# A nanobody against a HalOD1 output domain

The starting design was a 126-residue nanobody directed at a HalOD1 output domain-containing protein from Haloprofundus.

Target sequence: MGCSQREFRRSQERALVVDVVEAVESVSGFEQSELPPLYETVDMEAVENAVRSGSGVVVGFEYSGHTVTVVDNSRLIVEPLERSE

Starting nanobody: QVQLQESGGGLVQAGGSLTLSCAVSGLTFSTYAFGWFRQAPGKEREFVAAIFVRNGRTYYTDSVKGRFTISRDNAKNTVFLQMNSLKPEDTAVYYCAAQRPSSHVFLLSWPTFEYWGQGTQVTVSS

The two are predicted to dock like this:
Amino acid sequence: MGCSQREFRRSQERALVVDVVEAVESVSGFEQSELPPLYETVDMEAVENAVRSGSGVVVGFEYSGHTVTVVDNSRLIVEPLERSE
Amino acid sequence: QVQLQESGGGLVQAGGSLTLSCAVSGLTFSTYAFGWFRQAPGKEREFVAAIFVRNGRTYYTDSVKGRFTISRDNAKNTVFLQMNSLKPEDTAVYYCAAQRPSSHVFLLSWPTFEYWGQGTQVTVSS
């Protein structure tokens, strides 16, 4: 999987935590054991509640040097944090 | 006295383009995120696009991604929405709105925006 894509679709059948960790692994190339625990960085229950509150919701948060954005509870966007240079 | 003033709305045929502007005063422009929302008759106000002024990051709802572009001019404290390939379902009142985001977590939903403009009508005829 040498794909450079930063967008991921989710089926909503799995916990958001699973989809987020897999997306960040895919973008960063790190194994799951090399990533910080997501729950220590982000209140994922609150995030999941927000994304389920309706259509047209965009929630973003920082995880492992990336911005993770959930759009319409259907897409994940994973982007590196802004460079400070 | 924060003010957001939209302009640029109008009537356009399907497939056409419009550019909306939002002139902003009374706040520190660089510390805000700005969004465009739209409301069709009988519907809730829905998110369209947002831009974080500090870093230039943008977000779009799925139905407009690839057709609309949000941008800003920091020197003029102005936010823009370029709308291309317009469809009749884009017909709505478009609102500019502002929130001060957290650097760690953000939510772009209409209840989280503190300041609102008056709205500008966009009508797309088939």

Residues are numbered sequentially along each chain, not by an antibody scheme. All structures were computed, and so was each verdict on whether a change strengthened, weakened or maintained binding.

The nanobody's CDR3 loop lay along the target strand from Val58 to Glu62. Binder His104, Phe106 and Leu108 made backbone hydrogen bonds with target Glu62, Gly60 and Val58, respectively, while binder Leu107 rested on Ala50 in a target helix. In CDR2, Tyr59 covered target Val58 and Thr69, and Arg57 formed a salt bridge with target Glu79. The framework joined in, with Phe47 against target Gly56 and Val58, and Thr61, Asp62 and Lys65 facing a polar patch around target Glu7, Asp72 and Arg75.

## Aromatic rings over the target's strands

The first mutant changed binder Phe106 to His and was predicted to bind far worse. Phe106 had lain over target Gly60, and with His the complex could not be modelled reliably. Glycine has no side chain and leaves room for a flat ring, a space that the smaller, more polar histidine probably filled poorly.

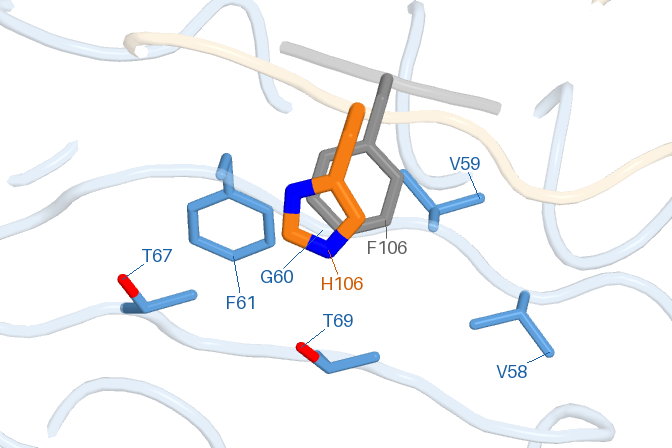
Phe106 to His near target Val59, Gly60 and Phe61, with the old side chain gray, the new one orange and target residues blue. The close-ups each come from a single predicted structure, whose polar contacts are dashed; only those that persist from model to model count as bonds in the text.

Swapping binder Tyr59 to His was predicted to be harmless. The new ring still met target Val58 but no longer packed against Thr69, suggesting that the latter contact was dispensable. With nothing gained, Tyr59 stayed.

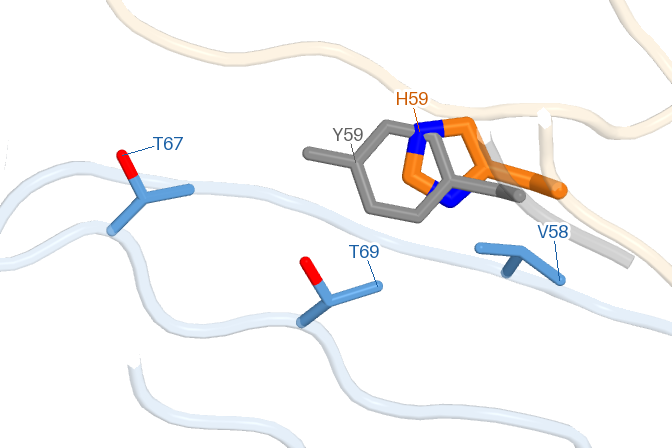
Tyr59 to His beside target Val58, Thr67 and Thr69.

For binder Tyr59 to Thr, the predicted effect was negative. No dependable binding arrangement emerged, so there were no new contacts to inspect. Both Tyr and His had reached target Val58 with a ring, and the short, branched threonine may have been unable to cover it.

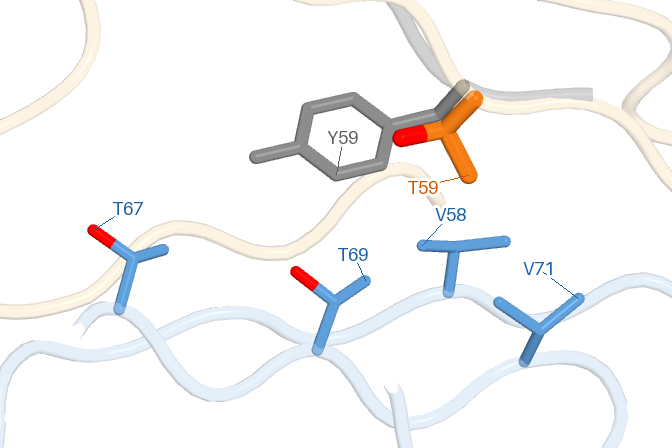
Tyr59 to Thr near target Val58, Thr67, Thr69 and Val71.

## CDR3 between strand and helix

Binder His104 to Lys together with Val105 to Phe was predicted to bind better. Lys104 kept the backbone bond to target Glu62 and also packed against that residue. Val105 had only grazed target Gly60 and Phe61, whereas Phe105 reached Val47 on the helix and Val59 on the strand. Burying more hydrophobic surface was a plausible benefit, though the swaps were not separated here. This mutant became the best design so far.

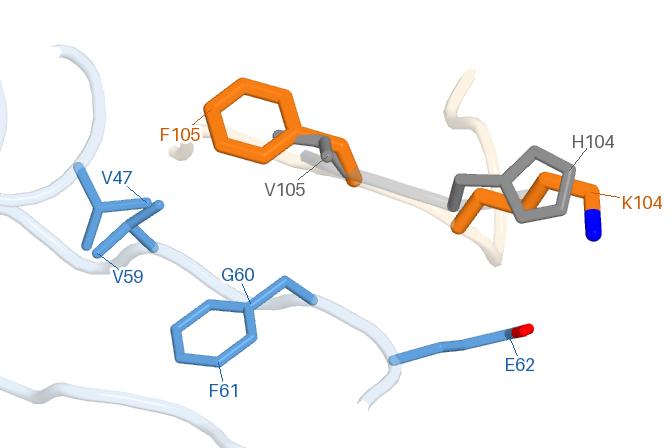
His104 to Lys and Val105 to Phe, with target Val47, Val59, Gly60, Phe61 and Glu62.

Next came binder Ser103 to Asn with Leu108 to Phe, which left predicted binding about the same. Asn103 brushed target Glu62 as lightly as Ser had, and Phe108 reproduced leucine's backbone bond and packing with target Val58. Binder Tyr60 and Lys65 lost contacts with target Arg75, at no evident net cost. Neither swap was kept.

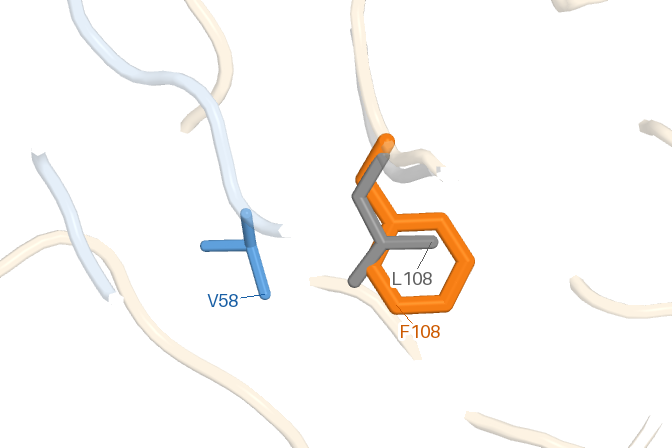
Leu108 to Phe beside target Val58.

On its own, binder Leu108 to Phe was also predicted to be neutral. Its contacts with target Val58 held, while the same Arg75 contacts disappeared, along with binder Asp62's packing on target Asp72. Either large hydrophobic side chain apparently covered Val58 adequately, and Leu108 remained.

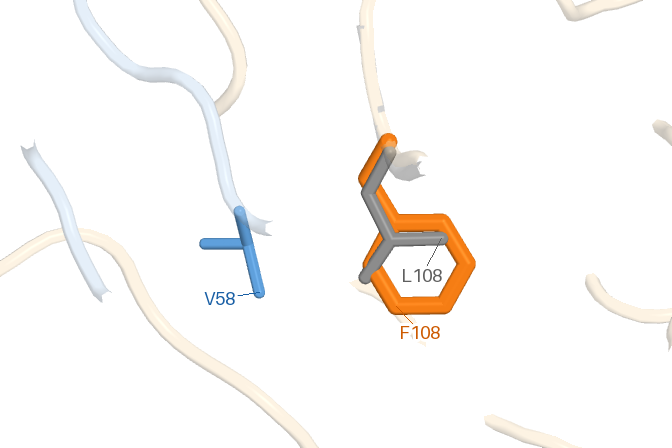
The single swap Leu108 to Phe, with target Val58.

Changing binder Leu107 to Ile had a large positive predicted effect. Both residues packed against target Ala50 and Val59, so the visible differences lay elsewhere. Binder Phe47 gained a backbone bond with target Gly56, Phe106 packed against target Val59, and Ser109 met target Val57, while some contacts with target Asp72, Ser74 and Arg75 were lost. Isoleucine branches next to the backbone and favors an extended conformation, which may have seated CDR3 more snugly along the strand. This was now the best design so far.

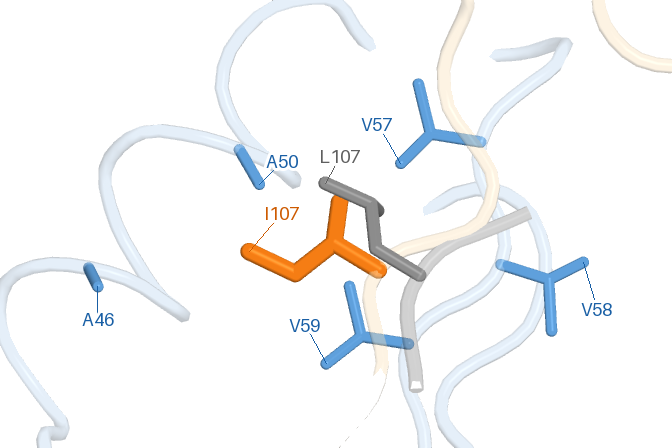
Leu107 to Ile among target Ala46, Ala50, Val57, Val58 and Val59.

A mutant combining binder Ser103 to Val and Leu108 to Thr was predicted to bind much worse. It could not be placed on the target with confidence. Ser103 had contributed little contact, whereas Leu108 had covered target Val58, so the smaller, polar Thr108 was the likelier cause, although it was never tested alone.

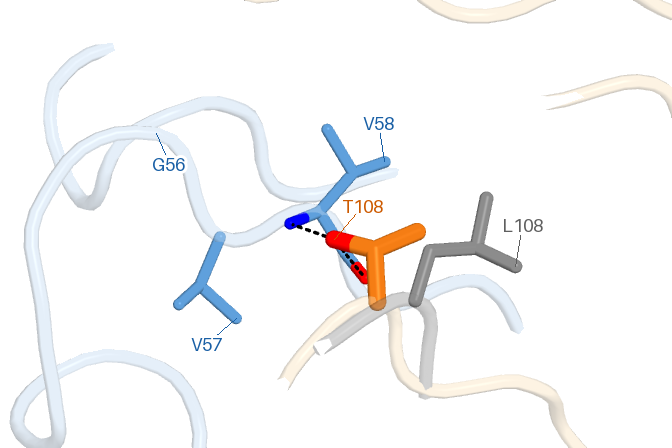
Leu108 to Thr near target Gly56, Val57 and Val58.

Binder Arg57 to Asn with Ile107 to Phe was predicted to be very harmful. The short, neutral Asn57 hardly reached target Glu79, and the salt bridge was gone. Phe107 touched target Val57 as well as Ala50 and Val59, but the Phe47, Phe106 and Ser109 contacts that had arrived with Ile107 vanished. A few gains elsewhere did not compensate. Either the missing charge or a bulky ring displacing the loop could have been responsible.

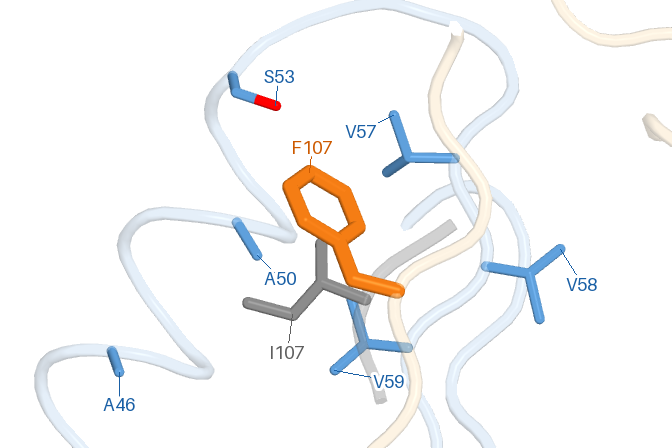
Ile107 to Phe near target Ala46, Ala50, Val57 and Val59.

With binder Phe105 to Tyr, the mutant was predicted to bind worse. Phe105 had been packing on target Val47, and Tyr touched Asp43, Ala46 and Phe61 too. However, binder Lys104 lost its hold on target Glu62, and Lys65 its salt bridge with target Glu7. Accommodating the hydroxyl may have shifted the loop, a reminder that a residue can touch more while the whole interface fits less well.

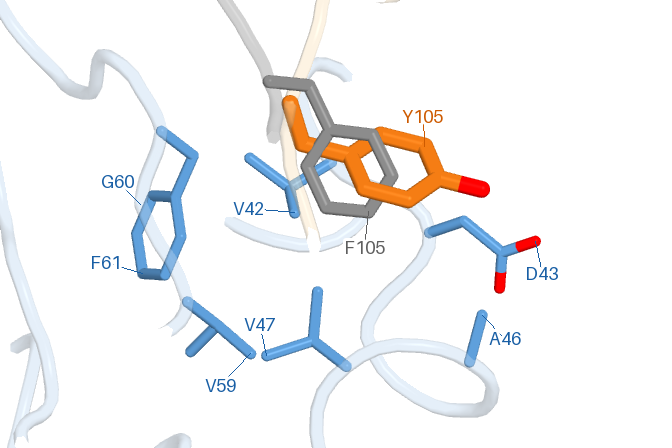
Phe105 to Tyr near target Asp43, Ala46, Val47 and Phe61.

## CDR2 and target Glu79

Swapping binder Arg54 to Tyr and Arg57 to Tyr had a strongly negative predicted effect, and no trustworthy complex was obtained. Arg54 had made no lasting target contact, but Arg57 had paired with target Glu79. As with Asn57, losing that charge on an acidic target was a reasonable suspect, though both mutants carried a second swap.

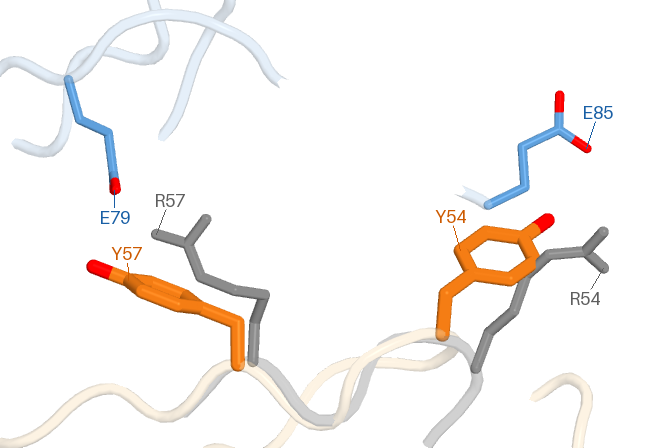
Arg54 to Tyr and Arg57 to Tyr, laid onto the earlier design's pose, with target Glu79 and Glu85.

## Along the strand from Glu62 to Val59

Binder Lys104 to Gly was predicted to be harmful. The backbone bond to target Glu62 survived, but the packing against it went, as did binder Phe47's backbone bond to target Gly56. Glycine removed a positive side chain beside an acidic residue and may also have loosened the loop.

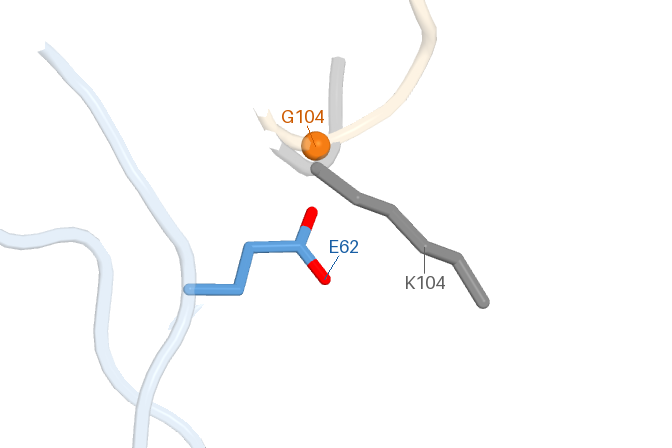
Lys104 to Gly beside target Glu62.

Binder Ser103 to Gln made essentially no difference to predicted binding and was not adopted. Like Ser and Asn, Gln only skimmed target Glu62, so a longer polar side chain seemed to find nothing useful there.

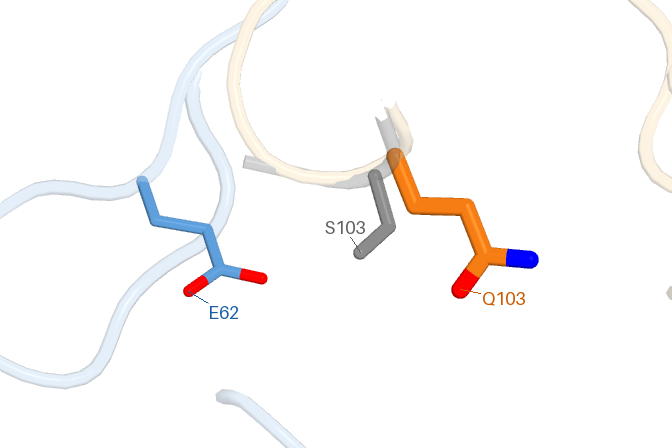
Ser103 to Gln beside target Glu62.

The mutant with binder Phe106 to Ile was predicted to bind far worse. Phe106 had covered target Val59 and Gly60, while Ile gave no reliable model of the complex. Read alongside His106, this suggested that neither hydrophobicity nor a ring was enough by itself, and that the site needed a broad, flat, nonpolar surface.

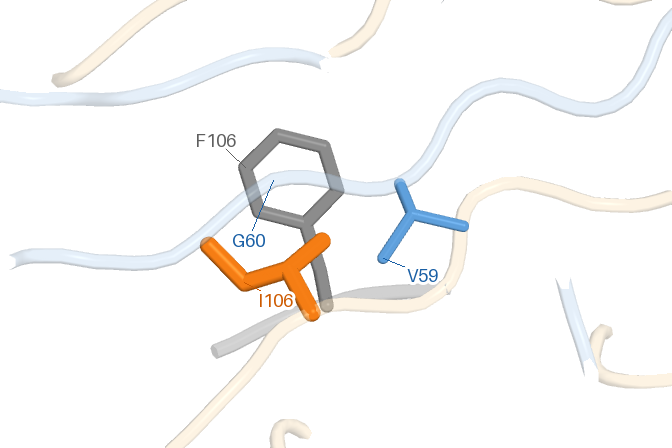
Phe106 to Ile near target Val59 and Gly60.

For binder Lys104 to Thr, the predicted effect was negative. Thr kept both the backbone bond and the packing with target Glu62, so the local contacts did not explain the decline. Binder Lys65 did lose its salt bridge with target Glu7. Like Gly104, Thr lacked lysine's positive charge, which may have mattered even without a salt bridge to Glu62.

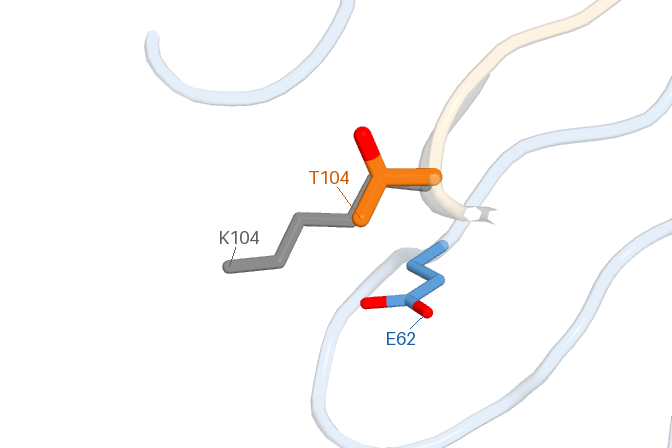
Lys104 to Thr beside target Glu62.

## The rim of the interface

Three binder swaps, Arg54 to Pro, Ser102 to Asn and Ser103 to Val, were together predicted to be helpful. None of the new residues made steady contact with the target, yet binder Ile107 gained packing against target Ala46. Pro and Val restrict backbone motion and might have steadied the loops, but the contacts offered no direct explanation and no single swap could be credited. Val103 was tolerated here, adding to the suspicion of Thr108 in their earlier pairing. The triple mutant became the best design so far.

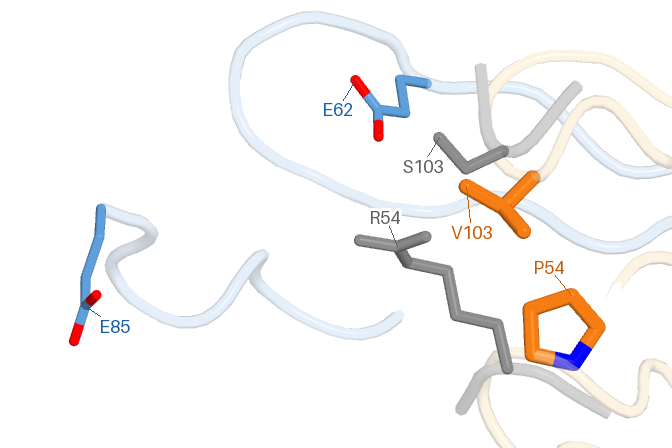
Ser103 to Val and Arg54 to Pro, with target Glu62 and Glu85.

## The hydrophobic patch at Val47

Binder Phe105 to Met with Leu108 to Phe was predicted to bind worse. In the best design so far, Phe105 sat against target Val42, Val47 and Phe61. Met105 kept Phe61 but exchanged the valines for the charged Asp43, while Phe108 preserved the contacts with target Val58. Since Phe108 had been neutral in an earlier design, the flexible methionine's poorer coverage was the more probable cause.

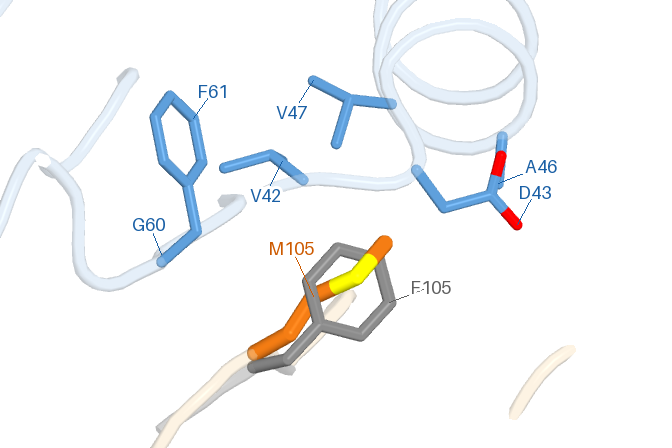
Phe105 to Met near target Val42, Asp43, Val47 and Phe61.

Binder Phe105 to Ile had a large negative predicted effect. Ile retained only target Phe61, losing Val42 and Val47. Like the original Val105, it was apparently too short to span the patch.

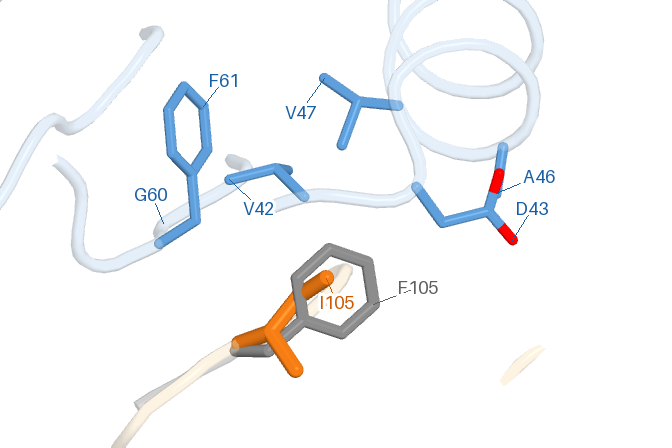
Phe105 to Ile near target Val42, Val47 and Phe61.

## What the target asked of a binder

The best design overall carried Pro54, Asn102, Val103, Lys104, Phe105 and Ile107. It was predicted to bind far better than the start, with a confidently modelled interface.

Final nanobody: QVQLQESGGGLVQAGGSLTLSCAVSGLTFSTYAFGWFRQAPGKEREFVAAIFVPNGRTYYTDSVKGRFTISRDNAKNTVFLQMNSLKPEDTAVYYCAAQRPNVKFFILSWPTFEYWGQGTQVTVSS

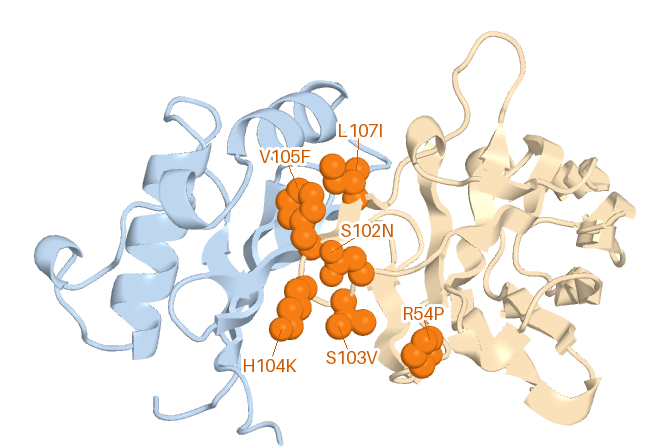
The final complex, with the target pale blue, the binder pale orange and side chains that differ from the start as orange spheres.

The predictions favored a CDR3 whose backbone paired with target Val58, Gly60 and Glu62, with binder positions 104 to 108 carrying the core of the interface. They preferred Lys104 beside target Glu62, Phe105 across Val42, Val47 and Phe61, Phe106 over Val59 and Gly60, and Ile107 against Ala46, Ala50 and Val59. Target Val58 was best covered by Leu or Phe at binder position 108 and a ring, Tyr or His, at 59. Keeping binder Arg57 opposite target Glu79 looked prudent, although it was never changed alone. Binder position 103 accepted varied side chains, and several framework contacts near target Arg75 came and went without tracking the outcome.

The predictions argued against Gly or Thr at binder position 104, Tyr or a non-aromatic residue at 105, His or Ile at 106, and Thr at 59. Phe107 and Thr108 were also suspect, though only from paired swaps. Above all, they favored matching side-chain shape to each site, since even exchanges between hydrophobic residues moved predicted binding sharply in both directions.